The antibody Fv in this study covered a largely helical surface of a YpoC-like domain-containing protein from Bacillus benzoevorans, together with an adjoining loop. Aromatic and aliphatic side chains lay there among charges of both signs. All structures and binding effects described here were predicted by computation, not measured in a laboratory.

Target sequence: MMKEQRITFFLDEWEKVKDELHGRFSKREQNDVPELMKKGIALFYEMIFWCNKGSVEFSREELEQLDLKPINAVERLSFITSRPSNYHSYVQLTELFIELEKIFSKEQIMKKASKP

Starting antibody: VH: DVQLQESGPSLVKPSQTLSLTCSVTGDSVEAFKWSWIRKFPGNRLEYMGYVFLLGVTNYNPSLKSRISITRDTSKNQYYLDLNSVTTEDTATYYCANLYRGYWGQGTLVTVSA VL: DIVLTQSPATLSVTPGNSVSLSCRASQSDRGAYHWYQQKSHESPRLLIKFANQLASGIPSRFSGSGSGTDFTLSINSVETEDFGMYFCQQESLSRYTFGGGTKLEIK

Here is the predicted structure of the unmutated complex.
């Protein structure tokens, strides 16, 4: 299934952005943080819609209706988007990626277990 | 139906900034990746970059020091600015949504003194 | 970065014959690969998406195949409207790359 291969690609791209963000916060260099955070947020939106629909098309209304999403994802994304320079937003975004990967992996395991 | 239309000058002098507008109808520029691509006289296509959710951009590294892609969601338009042009920037410029397969008609921009 | 090498650069064919166009990536990746046609004075048109899926409205004489680093566009029984440029294109989440193109021309 193309979904699993594409999910790995999303996570690889996030690791690059996360490493850059970690470097910026470690050096207390804030200039690029909002742009990097926006890239991470956009990646997360692409990944969550891919996990649910096999597509990167989305709207805000669709986000609330998705089956495979971290708890309180809508509220957490809204908070993160409003405070992209905040270290707490970076931590929350990192947690969202980890949670989504776990949710997707569990869903894939359950699908395989239910097959003949 | 989605339509994309490029507009801007057809002639730009060297060292100036090439500025183009893409007007989009039938879909919103707030979502998806909205791209600029150019075709050189030798029929080579070059992907230039996109603008995406939250204004996120991604640029071809060969252009990164000179290119800016922005958008105005209230007008449903997005823009290309290419700084410090030379005659080598003479090309037909296309706006496109590659994911959905929509392209503008293209606009020829000649860089000449 | 990925370099897409298309071969041949020019292919001369008599209408009615079948042809295959090659696209090779400089390294294996998890990107998606697509094929575009561009006729003179027209915008590029999507032919094949995800290596082997025919795009909407494209005649069935077009087909795609391949995986990894080696991709092929096939045109069964070339028609006169098929002459023009053909480009392969690699899509990743952060970047798109076009091949150098193959010109399909009448023999």
């Amino acid at each position: 299934m193309m979904k699993e291969q594409r999910i790995t690609f999303f996570l690889d791209e996030w690791e690059k952005v996360k490493d850059e963000l970690h470097g910026r916060f470690s050096k207390r260099e804030q200039n690029d943080v909002p742009e990097l955070m926006k890239k991470g947020i956009a990646l997360f939106y692409e990944m969550i819609f891919w996990c649910n629909k096999g597509s990167v098309e989305f709207s805000r209304e669709e986000l609330e209706q998705l089956d495979l999403k971290p708890i309180n994802a809508v509220e957490r994304l809204s908070f993160i988007t409003s405070r992209p320079s905040n270290y707490h937003s970076y931590v929350q975004l990192t947690e969202l990626f980890i949670e989504l990967e776990k949710i997707f992996s569990k869903e894939q395991i359950m699908k395989k277990a239910s097959k003949p | 139906d989605v339509q994309l239309q490029e507009s801007g000058p057809s002639l730009v002098k060297p060292s100036q900034t090439l500025s183009l507008t893409c007007s989009v109808t039938g879909d919103s520029v707030e979502a998806f990746k909205w791209s600029w691509i150019r075709k050189f006289p030798g029929n080579r296509l070059e992907y230039m970059g996109y603008v995406f959710l939250l204004g996120v951009t991604n640029y071809n590294p060969s252009l990164k020091s000179r290119i800016s892609i922005t958008r105005d969601t209230s007008k449903n338009q997005y823009y290309l600015d290419l700084n410090s042009v030379t005659t080598e920037d003479t090309a037909t410029y296309y706006c496109a949504n590659l994911y959905r397969g929509y392209w503008g008609q293209g606009t020829l921009v000649t860089v000449s003194a | 970065d990925i370099v897409l090498t298309q071969s041949p650069a020019t292919l001369s064919v008599t209408p009615g014959n079948s042809v295959s166009l090659s696209c090779r990536a400089s390294q294996s990746d998890r990107g998606a690969y697509h094929w575009y046609q561009q006729k003179s004075h027209e915008s590029p048109r999507l032919l094949i998406k995800f290596a082997n899926q025919l795009a909407s409205g494209i005649p069935s004489r077009f087909s795609g195949s391949g995986s990894g680093t080696d991709f092929t566009l096939s045109i069964n029984s070339v028609e006169t409207e098929d002459f023009g440029m053909y480009f392969c294109q690699q899509e990743s989440l952060s970047r798109y790359t076009f091949g150098g193109g193959t010109k399909l021309e009448i023999k």

Residues were numbered sequentially along each chain, and antibody residues are marked heavy or light. At the start, heavy CDR-H2 lay against the target helix bearing Lys38, Ala42 and Glu46, and heavy Lys33 formed a salt bridge with that glutamate. CDR-H1 and CDR-H3 met the target loop around Glu57, while the light chain faced target Arg6 through Glu13.

## Variant 1: light S92V

Light S92V was predicted to be neutral, and the parent sequence was kept. This CDR-L3 serine had no steady contact, and valine only grazed target Phe9. Elsewhere, heavy Arg100 gained a salt bridge with target Glu57, while light Leu93 lost its packing against target Phe10.

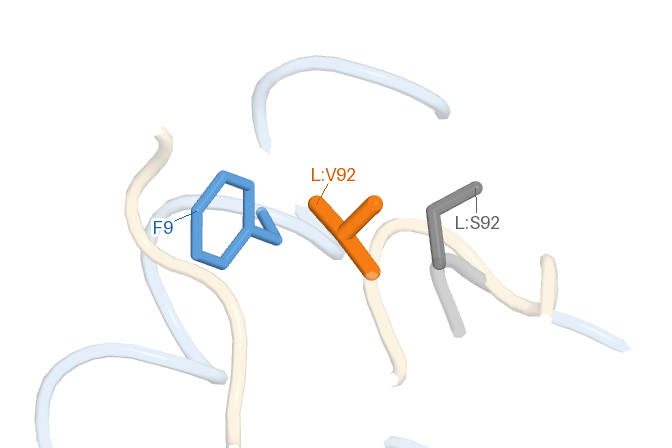
Light S92V is shown with the old side chain in gray, the new one in orange and target Phe9 in blue. Only one of the repeated predictions is pictured each time, with dashes for its possible hydrogen bonds; the text counts only contacts that most of the models share.

## Variant 2: heavy F52Y

With heavy F52Y, the antibody was predicted to bind far worse. The CDR-H2 phenylalanine had rested against target Ala42, Glu46 and Phe58, whereas the variant could not be placed reliably. Tyrosine adds only a hydroxyl, which suggested that the site had little room for it or made its burial costly.

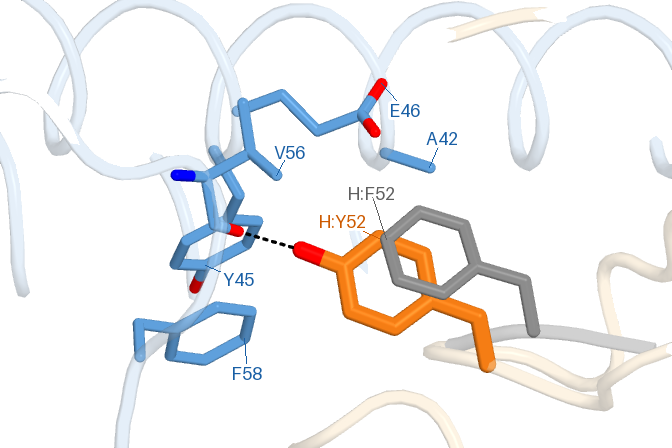
Heavy F52Y is shown with target Ala42, Tyr45, Glu46 and Phe58.

## Variant 3: heavy L54H/light E91H

Heavy L54H/light E91H was predicted to be strongly deleterious. Heavy Leu54 had packed against target Lys38 and Ile41, and light Glu91 had formed a salt bridge with target Arg6. No dependable pose emerged. Histidine is more polar than leucine and lacks glutamate's negative charge, so either mutation could have been responsible.

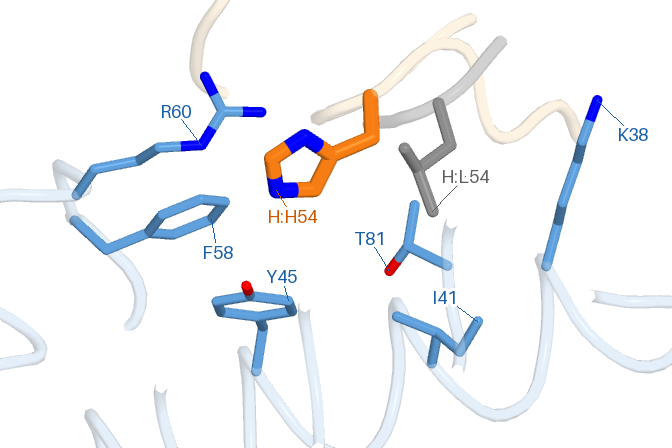
Heavy L54H is overlaid on the earlier pose, with target Lys38, Ile41 and Tyr45.

## Variant 4: heavy L54N/heavy R100S/light L93I

Worse binding was predicted for heavy L54N/heavy R100S/light L93I. Besides shortening the nonpolar side chain on target Lys38 and Ile41, the mutations removed an arginine that brushed target Glu57 and reshaped the leucine on target Phe9, Phe10 and Glu13. The new pose was too uncertain to reveal which mattered.

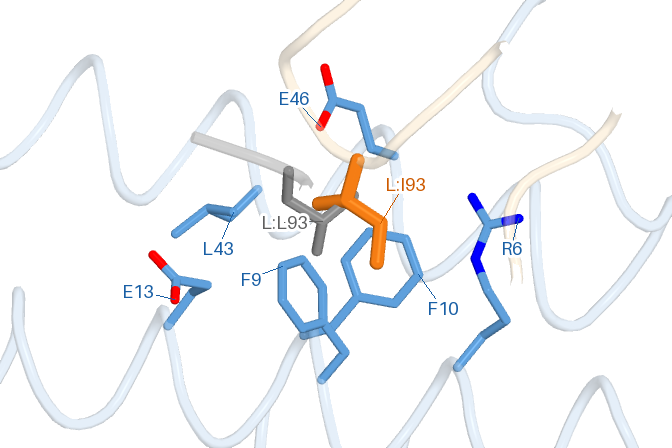
Light L93I is shown with target Phe9, Phe10 and Glu13.

## Variant 5: heavy F52Y/V56I

Heavy F52Y/V56I was predicted to be very harmful. Heavy Val56 had lain against target Lys38 and Lys39, but the variant had no trustworthy pose. Since heavy F52Y alone had fared similarly, the result showed only that isoleucine offered no rescue.

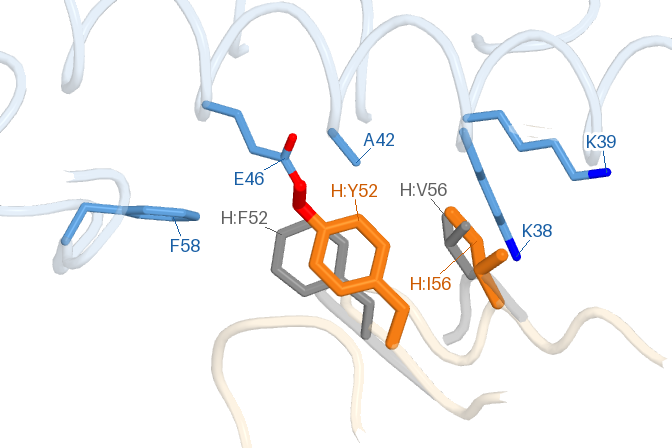
Heavy F52Y/V56I is shown with target Lys38, Lys39, Ala42, Glu46 and Phe58.

## Variant 6: heavy A31N

Heavy A31N was predicted to be beneficial and entered the parent sequence. The CDR-H1 alanine had scarcely reached target Phe58, whereas asparagine packed against target Ser59. Its longer, polar side chain probably suited a loop offering hydroxyl and backbone groups as partners.

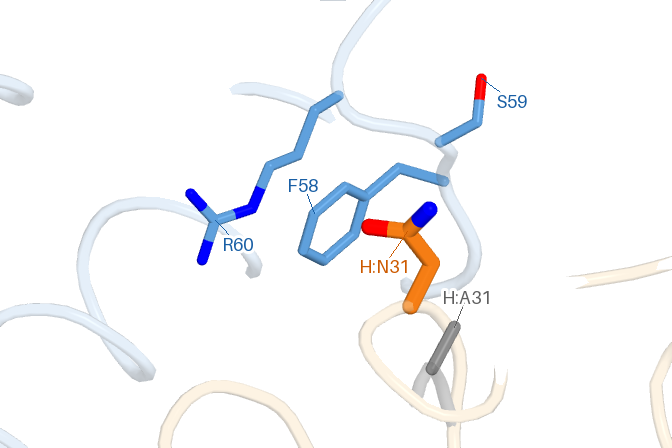
Heavy A31N is shown with target Phe58, Ser59 and Arg60.

## Variant 7: heavy F32I/heavy Y99N/light L93H

The variant carrying heavy F32I/heavy Y99N/light L93H was predicted to bind worse. Heavy Phe32 had covered target Glu57 and Phe58, and heavy Tyr99 had packed against target Glu57 and hydrogen-bonded to Ser55. Their smaller replacements made only glancing contacts. Light His93 left target Phe9 and Phe10 for Lys16 and Val17, forming hydrogen bonds with target Glu13 and Glu20. These gains apparently did not offset the lost packing.

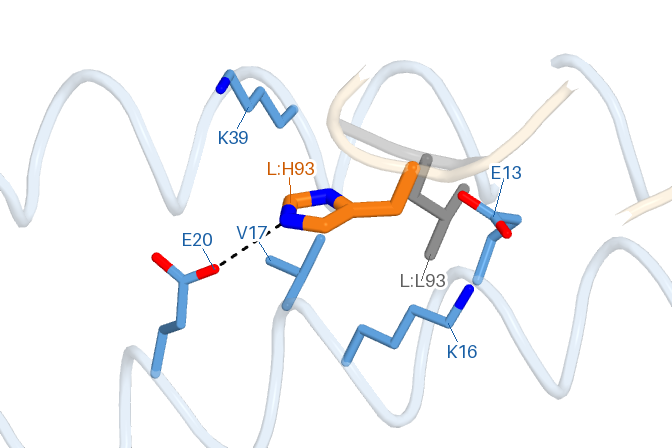
Light L93H is shown with target Glu13, Lys16, Val17 and Glu20, with the old binder overlaid on the new pose.

## Variant 8: light F50W

Light F50W was predicted to be harmless, but was not retained. The CDR-L2 phenylalanine had packed against target Trp50, while tryptophan lay against target Arg6, which also gained a hydrogen bond from heavy Tyr99. The exchange appeared to be roughly even.

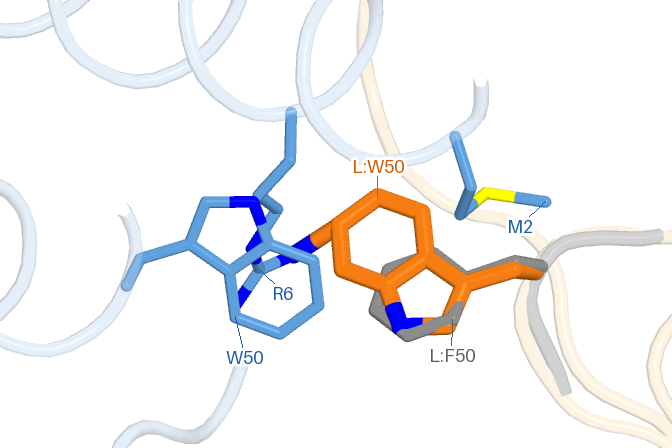
Light F50W is shown with target Met2, Arg6 and Trp50, with the old binder overlaid on the new pose.

## Variant 9: heavy L53H/L54A

For heavy L53H/L54A, the prediction was much worse binding. Heavy Leu53 had nestled among target Ala42, Tyr45, Phe58 and Arg60, with heavy Leu54 on target Lys38 and Ile41. The variant's placement was unreliable, plausibly because one polar and one short side chain could not supply the same hydrophobic surface.

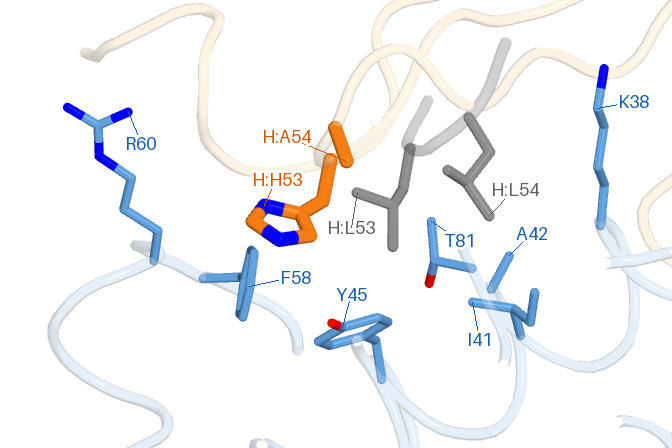
Heavy L53H/L54A is shown with target Lys38, Ile41, Ala42, Tyr45 and Phe58.

## Variant 10: light R30Y/L93G

Light R30Y/L93G was predicted to be helpful, and both mutations joined the parent sequence. Light Arg30 had packed against target Thr8 and Phe9, whereas tyrosine rested on target Gln5. Glycine gave up leucine's packing against target Phe9, Phe10 and Glu13, and heavy Val56 gained contact with target Ala42. These contacts did not readily explain the improvement, and neither mutation was tested alone.

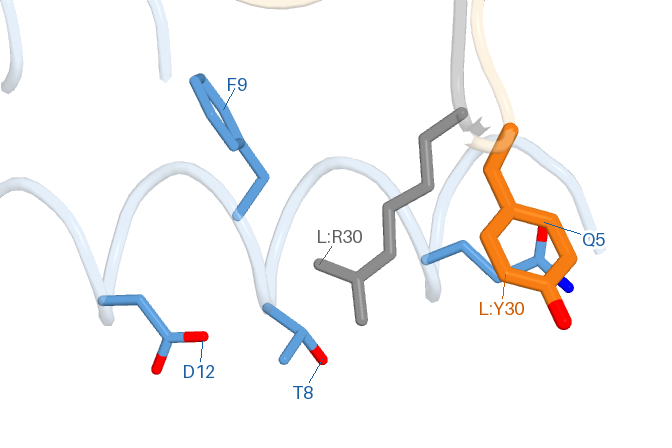
Light R30Y is shown with target Gln5, Thr8, Phe9 and Asp12.

## Variant 11: heavy N31T/F32W/Y99W

Heavy N31T/F32W/Y99W was predicted to be highly deleterious. In the parent sequence, heavy Asn31 now hydrogen-bonded to target Glu61 and the backbone of target Arg60, but threonine held no steady contact. Heavy Trp32 met target Phe49 in place of Glu57, and heavy Trp99 kept target Glu57 but lost target Val56. The pose shifted, perhaps to accommodate the larger rings.

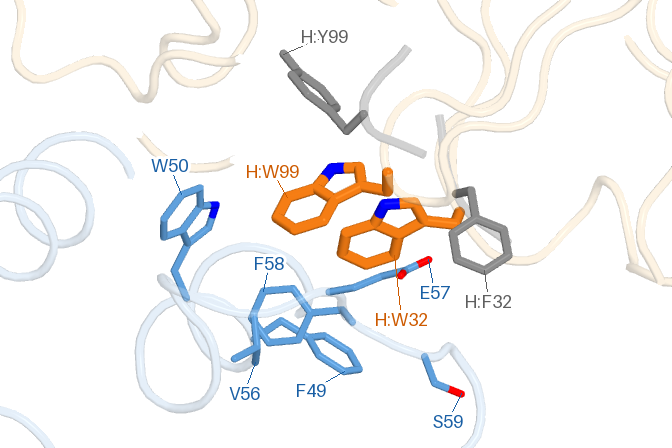
Heavy F32W/Y99W is shown with target Phe49, Val56, Glu57 and Phe58.

## Variant 12: heavy N97I/light G93P

Far worse binding was predicted with heavy N97I/light G93P. Isoleucine could not reproduce the hydrogen bond from heavy Asn97, in CDR-H3, to target Glu57. Proline restored packing against target Phe9 and Phe10, while heavy Val56 lost target Lys39. The missing hydrogen bond, a more constrained CDR-L3, or both may have outweighed the added packing.

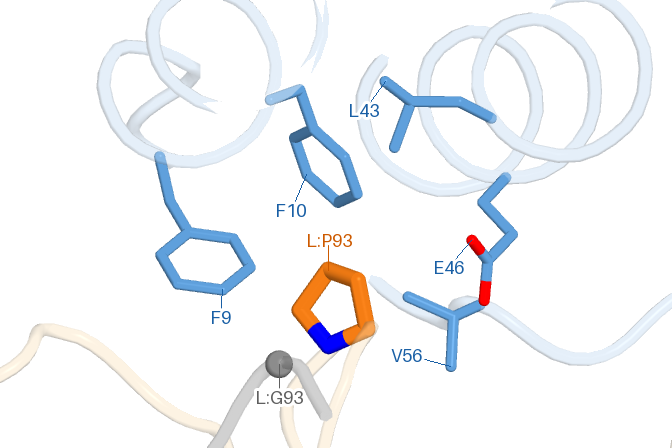
Light G93P is shown with target Phe9, Phe10 and Leu43.

## Variant 13: light D29K/A32L/E91D

Light D29K/A32L/E91D was predicted to bind better and became the parent sequence. In CDR-L1, light Ala32 had only brushed target Arg6, whereas leucine packed against target Met2, Arg6 and Trp50. Light Asp91 preserved the salt bridge to target Arg6 and added a hydrogen bond from its backbone, as did the backbone of light Tyr30. Light Lys29 hardly reached target Gln5. Fuller enclosure of the arginine was a likely explanation, although no mutation could be credited individually.

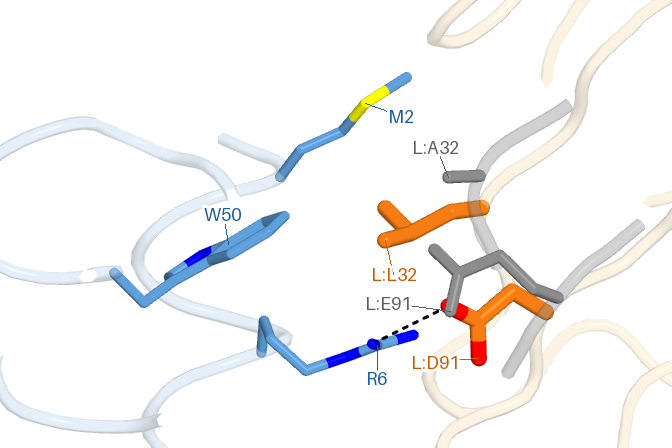
Light A32L/E91D is shown with target Met2, Arg6 and Trp50.

## Variant 14: heavy F52Y/light S28I

The pair heavy F52Y/light S28I was predicted to be harmful. Heavy Tyr52 retained target Ala42 and Glu46 but lost Phe58, while light position 28 merely skimmed target Gln5 before and after. Light Tyr30 lost its hydrogen bond to target Arg6, and heavy Lys33 came near that like-charged residue. Given its earlier behavior, heavy F52Y was the likelier cause.

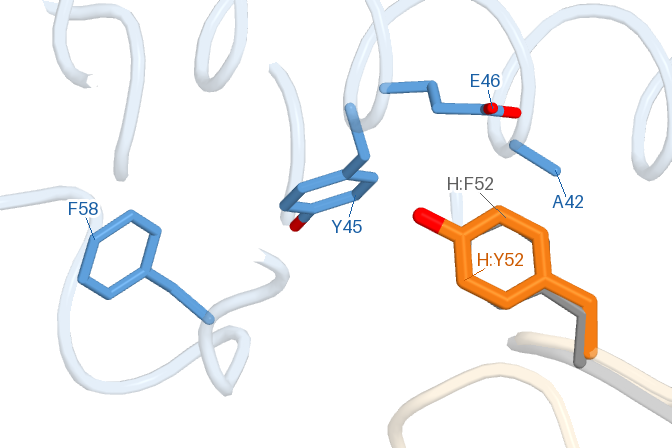
Heavy F52Y is shown with target Ala42, Tyr45, Glu46 and Phe58.

## Variant 15: heavy Y99H

Predicted binding was essentially unchanged by heavy Y99H, and tyrosine was kept. Histidine maintained packing against target Glu57 but not target Val56, and heavy Val56 lost target Lys39. A smaller ring thus seemed sufficient at this CDR-H3 position.

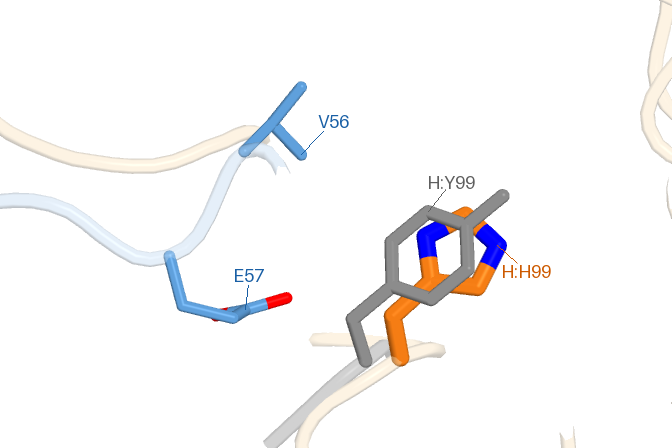
Heavy Y99H is shown with target Val56 and Glu57.

## The resulting interface

The best design was variant 13, which combined heavy A31N with light D29K/R30Y/A32L/E91D/L93G. It was predicted to bind far better than the starting antibody, through a confidently modelled interface.

Final antibody: VH: DVQLQESGPSLVKPSQTLSLTCSVTGDSVENFKWSWIRKFPGNRLEYMGYVFLLGVTNYNPSLKSRISITRDTSKNQYYLDLNSVTTEDTATYYCANLYRGYWGQGTLVTVSA VL: DIVLTQSPATLSVTPGNSVSLSCRASQSKYGLYHWYQQKSHESPRLLIKFANQLASGIPSRFSGSGSGTDFTLSINSVETEDFGMYFCQQDSGSRYTFGGGTKLEIK

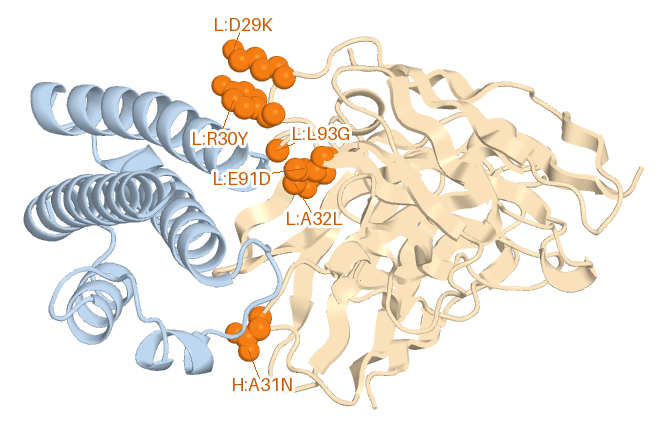
The final complex is shown with the target in pale blue, the antibody in pale orange and the mutated side chains as orange spheres.

Against the target helix around Ala42, the predictions favored a hydrophobic patch of heavy Phe52, Leu53, Leu54 and Val56, with heavy Lys33 pairing with target Glu46. Along target Glu57 to Glu61, they favored a hydrogen-bonding asparagine at heavy 31 and moderately sized rings at heavy 32 and 99. Around target Arg6, they favored a combination of an acidic side chain at light 91, leucine at light 32 and tyrosine at light 30, accompanied by glycine at light 93. Either phenylalanine or tryptophan served at light 50.

The clearest predicted liability was tyrosine at heavy 52. On the weaker evidence of combined mutations, the predictions also favored avoiding polar or short replacements for the CDR-H2 leucines, tryptophans or nonaromatic residues at heavy 32 and 99, loss of heavy Asn97 or of the charge at light 91, and proline at light 93.